# Side-chain swaps in a minibinder for gamma-glutamylcyclotransferase

A lone phenylalanine sits in a loop of this arginine-rich site on gamma-glutamylcyclotransferase from Acetobacteraceae. Facing it is a 73-residue minibinder, varied here one swap at a time. Every structure and effect below comes from a model's prediction of the interface, not from measurement.

Target sequence: MADLYAAYGSNLQHAQMRQRCPGAEAAGALLLPGWRLVLRRFARIEPDPDASCPVGLWRVAPAHLATLDRLEGTPRVYERRRLALPDGGAAWIYIERLDRPGPPVPGYVERLRQGYRDFGLDPAPLDAAIARGG

Starting binder: MSKEFKERAEKAAKKLVKKNGANIILQDILDYVDELVESGEIPLDPDDEEIQELFVFAMQDYLNEQGYDGVPY

The binder meets the target mainly through its second and third helices and its C-terminal loop. That phenylalanine, the target's F42, touches both helix 3 and the loop.

Design 1. In binder helix 2, L30 rests against the target's G73, R76 and V77. What does L30->F do? Result: Predicted affinity decreases, and the starting binder stays. The model cannot place this variant confidently, so crowding by the larger ring is only a guess.

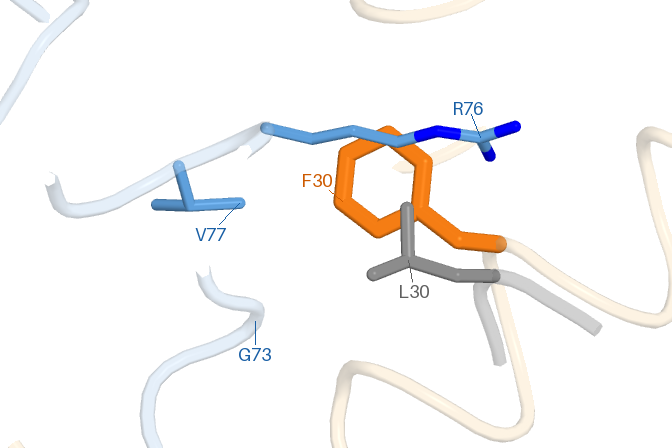
L30->F near target G73, R76 and V77, with the old side chain gray, the new one orange and target residues blue. Dashes in these pictures mark polar contacts in a single prediction; the text goes by what most predictions agree on, which may be fewer bonds.

Design 2. The binder's D28, also in helix 2, forms a salt bridge with target R70. How does D28->A fare? Result: It underperforms the start in silico and is dropped. No reliable pose emerges to show whether the missing bridge is responsible.

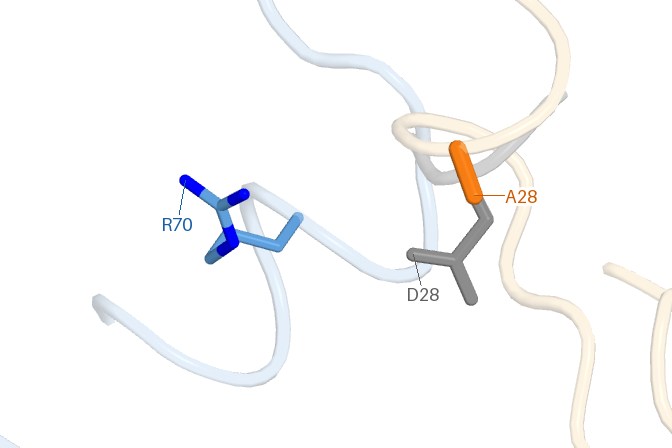
D28->A beside target R70.

Design 3. In binder helix 3, E53 pairs with target R97 and lies against L98. What follows from E53->L? Result: Predicted affinity increases greatly, making this the best design so far. L53 keeps the L98 contact and gives up the salt bridge, while binder E49 gains one with target R76. Leucine probably suits its hydrophobic neighbor better, and the new charge pair may also help.

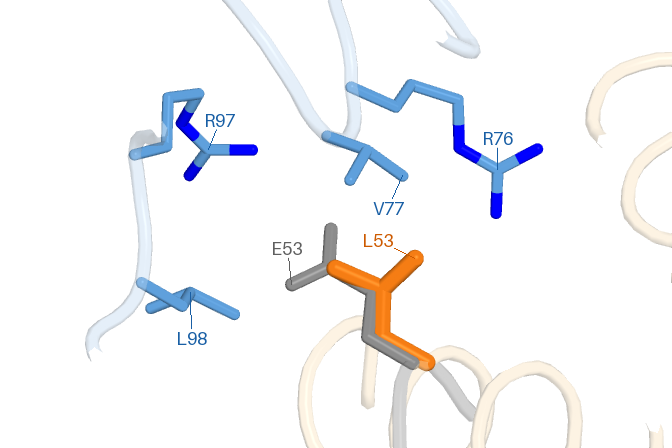
E53->L with target R76, V77, R97 and L98.

Design 4. Binder L30 touches the target's positive R76 as well as G73 and V77. What if L30->D puts an acid there? Result: The calculation strongly disfavors it, and leucine stays. There is no trustworthy pose, though burying a charge beside V77 could be costly.

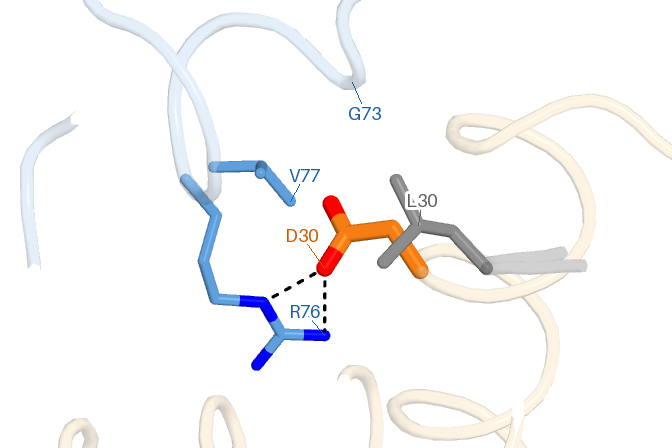
L30->D with target G73, R76 and V77.

Design 5. G70, in the binder's terminal loop, has no consistent target contact. Does G70->V make a difference? Result: Predicted affinity is essentially unchanged, so glycine stays. V70 only grazes target F42. Binder V71 gains contacts with target F42 and Y108 and a backbone hydrogen bond to R20, but binder Y73 leaves F42, so the changes may cancel.

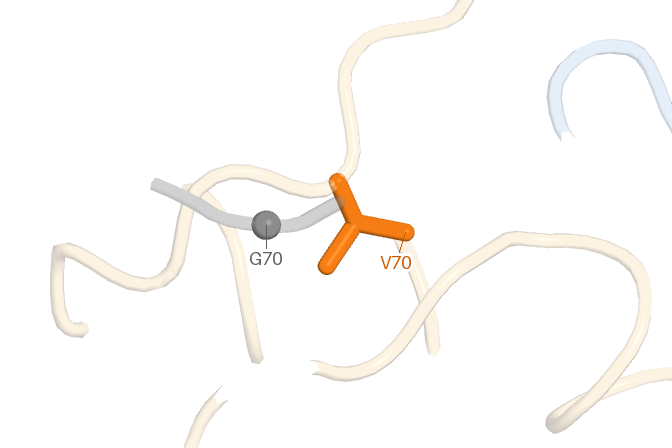
G70->V, with the old binder laid onto the new pose and no target residue close enough to draw.

Design 6. L26, in binder helix 2, nestles against target E72, G73 and V77. How does L26->F compare? Result: This design underperforms the best design so far in silico. F26 keeps those neighbors and adds target L71, so the contacts alone do not explain the drop. A flat ring may fit less well than a branched chain.

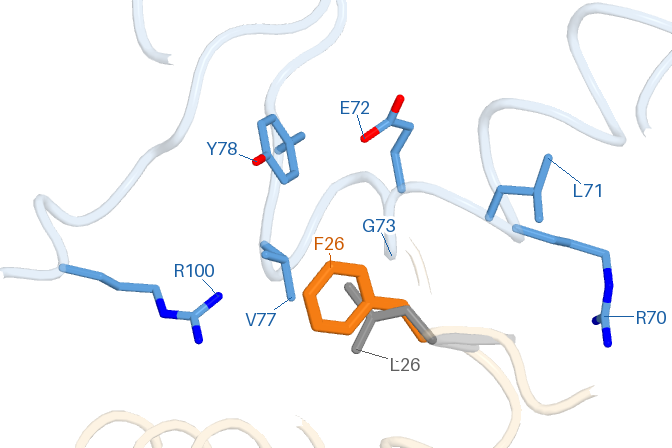
L26->F with target R70, L71, E72, G73, V77, Y78 and R100.

Design 7. From helix 3, the binder's E49 now forms salt bridges with target R76 and R97. What happens with E49->W? Result: Predicted affinity decreases sharply, and glutamate is retained. Tryptophan leans on target L98 but makes neither bridge, suggesting that this hydrophobic contact cannot replace the charge pairing.

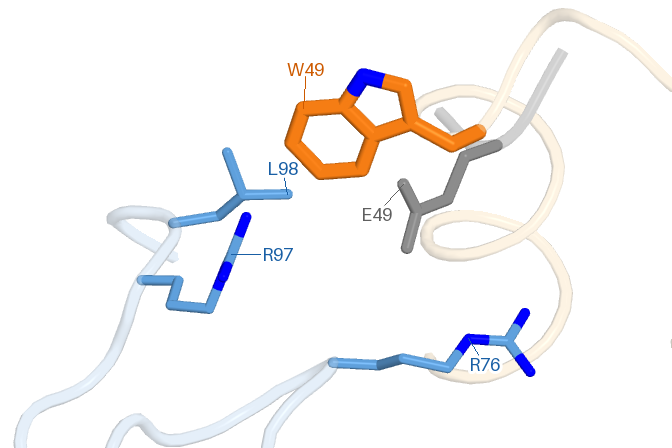
E49->W with target R76, R97 and L98.

Design 8. Binder E65, later in helix 3, has no lasting contact with the target. What does E65->A change? Result: The calculation is indifferent, and the swap is not kept. Alanine finds no steady partner either, so this side chain probably contributes little to the interface.

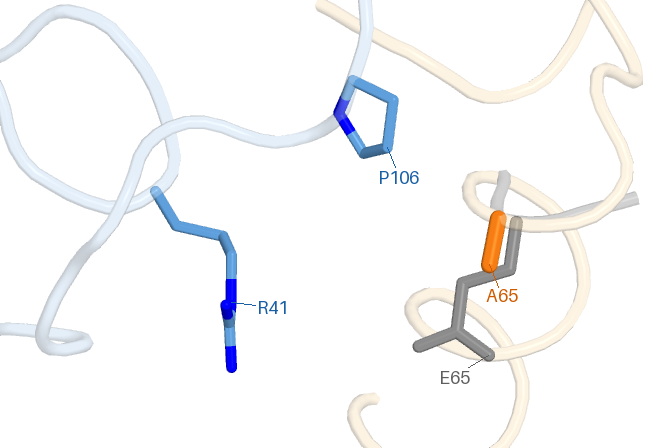
E65->A with target R41 and P106.

Design 9. The binder's loop residue D69 makes a salt bridge with target R111. How does D69->I do? Result: It is disfavored by the calculation and set aside. Isoleucine makes no stable target contact, so the bridge appears to be lost for nothing in return.

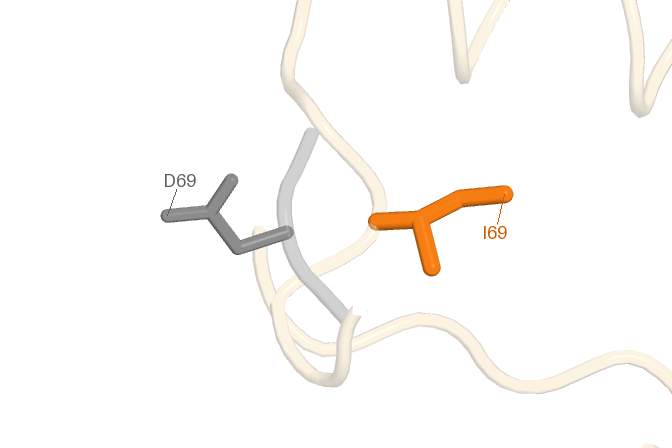
D69->I, with the old binder laid onto the new pose and no target residue close enough to draw.

Design 10. The binder ends in Y73, which touches target F42 and Y108 and makes a backbone hydrogen bond to S10. What comes of Y73->I? Result: The swap outperforms in silico and joins L53 in the best design so far. I73 keeps the S10 bond and the F42 contact, and meets target Y78 in place of Y108. A compact hydrophobic group may settle more easily among these rings.

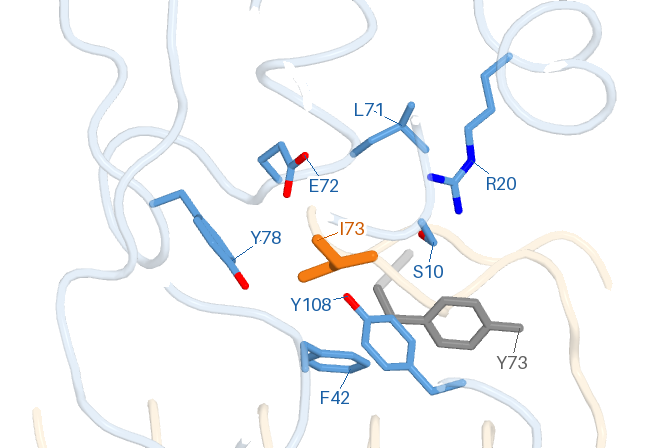
Y73->I with target S10, R20, F42, L71, E72, Y78 and Y108.

Design 11. Binder L26 still spans target E72, G73 and V77. What if L26->A shortens it? Result: A large decrease in predicted affinity leaves leucine in place. A26 reaches only E72, which probably leaves a gap over G73 and V77. The terminal loop shifts too, with binder P72 picking up target F42 and I73 exchanging F42 for E72.

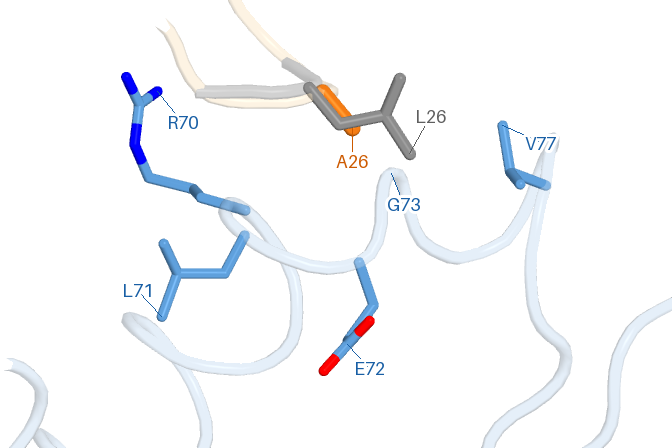
L26->A with target R70, L71, E72, G73 and V77.

Design 12. In binder helix 3, D61 pairs with target R41 and R100. What is the effect of D61->Y? Result: The design underperforms in silico, so aspartate remains. Tyrosine lies against target R41 and V105, but a neutral ring seems a poor substitute for an acid between arginines.

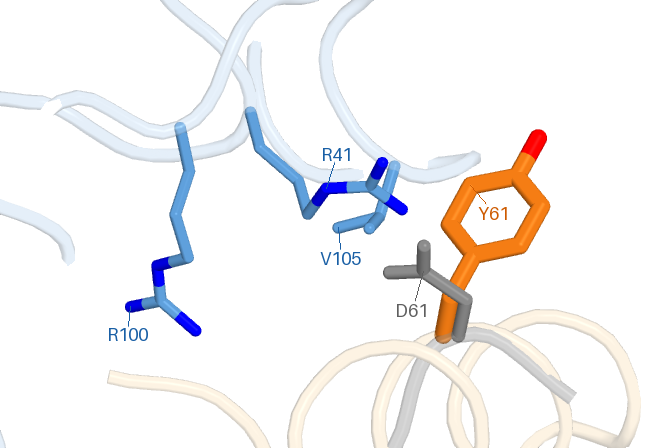
D61->Y with target R41, R100 and V105.

Design 13. With I73 now in the binder, L30 still covers target G73, R76 and V77. How does L30->D behave in this setting? Result: Again it is strongly disfavored by the calculation and dropped. This time D30 forms a salt bridge and a backbone hydrogen bond with R76, but loses G73 and V77. Binder E49 switches from target R76 to R97, while binder L26 and E50 gain target Y78 and L98, respectively. The lost nonpolar packing likely outweighs these additions.

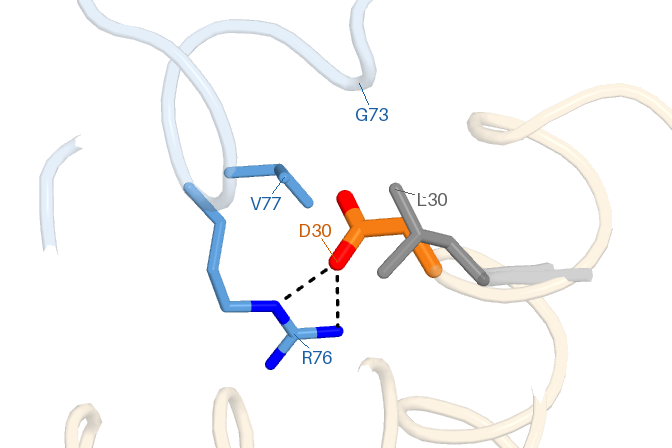
L30->D beside target G73, R76 and V77.

Design 14. Binder G70 still lacks a steady target partner. What does G70->V do in a loop that ends in I73? Result: Predicted affinity increases, and this becomes the best design so far. V70 merely brushes target F42, but binder V71 gains contacts with F42 and Y108, and binder E49 gains a bridge to target R97. Valine may act by restricting the loop's shape. The same swap is neutral alongside Y73, so its benefit seems to depend on the terminal residue.

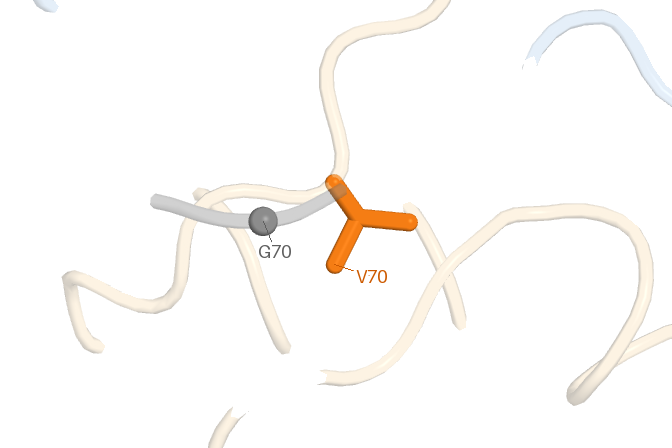
G70->V, with the old binder overlaid on the new pose and no target residue near enough to show.

Design 15. Binder L26 remains against target E72, G73 and V77. Where does L26->W rank? Result: It underperforms by a wide margin in silico and is not kept. W26 adds target L71, but binder L53 loses target L98, and binder I73 loses a backbone hydrogen bond to S10. The bulky ring may push the whole binder out of register.

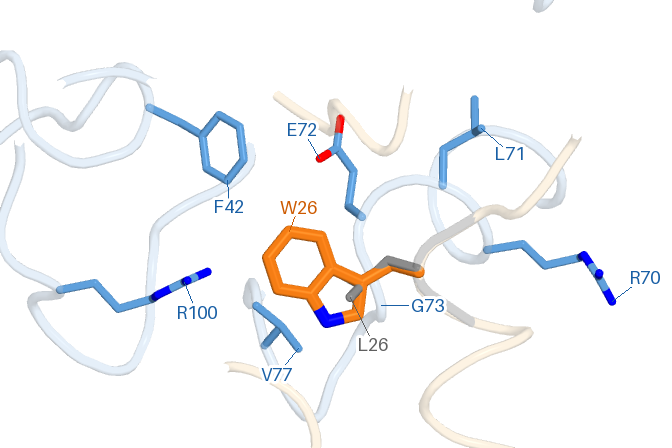
L26->W with target F42, R70, L71, E72, G73, V77 and R100.

Design 16. Binder D28 is still paired with target R70. What about D28->T? Result: Predicted affinity holds about level, and aspartate stays. T28 has no persistent target contact, and binder P72 loses its backbone hydrogen bond to target R20. The R70 bridge therefore looks dispensable here. Alanine's poorer showing may reflect its smaller, nonpolar side chain or the different binder around it.

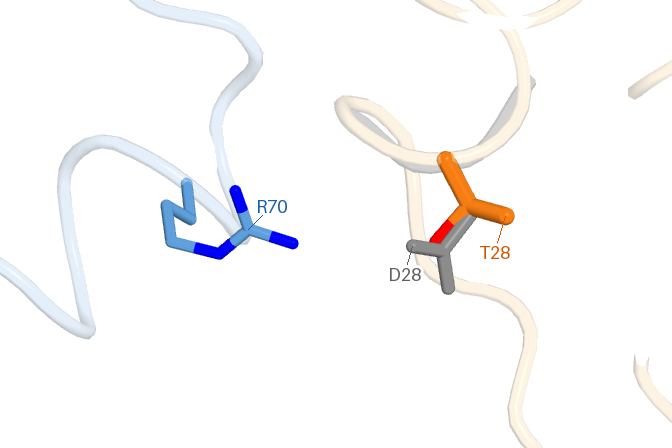
D28->T beside target R70.

Design 17. Binder L26 touches the target's acidic E72 along with G73 and V77. What happens when L26->K brings a positive charge? Result: The calculation heavily disfavors the swap, and leucine stays. K26 bridges to E72 and touches target L71 but leaves G73 and V77, while binder P72 loses its R20 bond and E72 contact. The charge pair apparently cannot make up for leucine's fit.

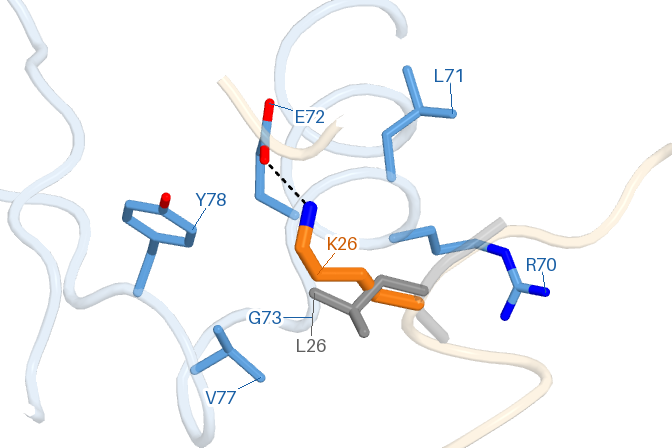
L26->K with target R70, L71, E72, G73, V77 and Y78.

The best of the series is design 14, which carries E53->L, G70->V and Y73->I. It far outperforms the start in silico, and its interface is predicted with confidence.

Final binder: MSKEFKERAEKAAKKLVKKNGANIILQDILDYVDELVESGEIPLDPDDEEIQLLFVFAMQDYLNEQGYDVVPI

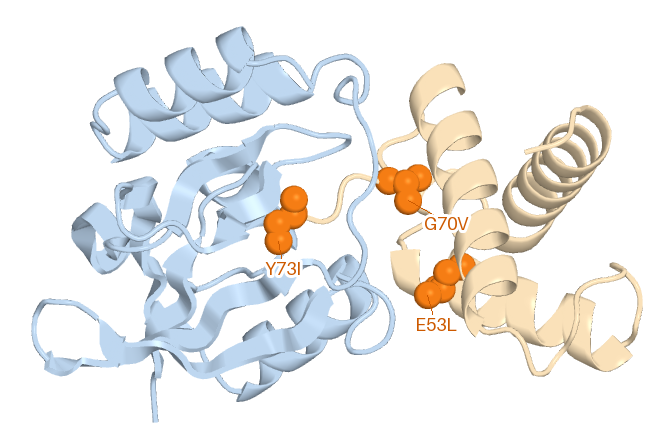
The final complex, with the target pale blue, the binder pale orange and the side chains that differ from the start as orange spheres.

The predictions favor a binder with medium-sized hydrophobic side chains at the packing positions and acids facing the target's arginines. Binder positions 26 and 30 do best as leucines over target G73 and V77. Leucine is also favored at 53, against target L98, and isoleucine at 73, among target F42 and Y78. With that isoleucine present, valine at 70 helps, probably by shaping the loop.

Acids are favored at binder position 49 for target R76 and R97, at 61 for R41 and R100, and at 69 for R111. Position 65 tolerates alanine, and 28 tolerates threonine, although alanine there is disfavored. The calculations argue against aromatic or charged replacements for L26 and L30, against shrinking L26, and against trading the acids at 49, 61 or 69 for bulky neutral side chains.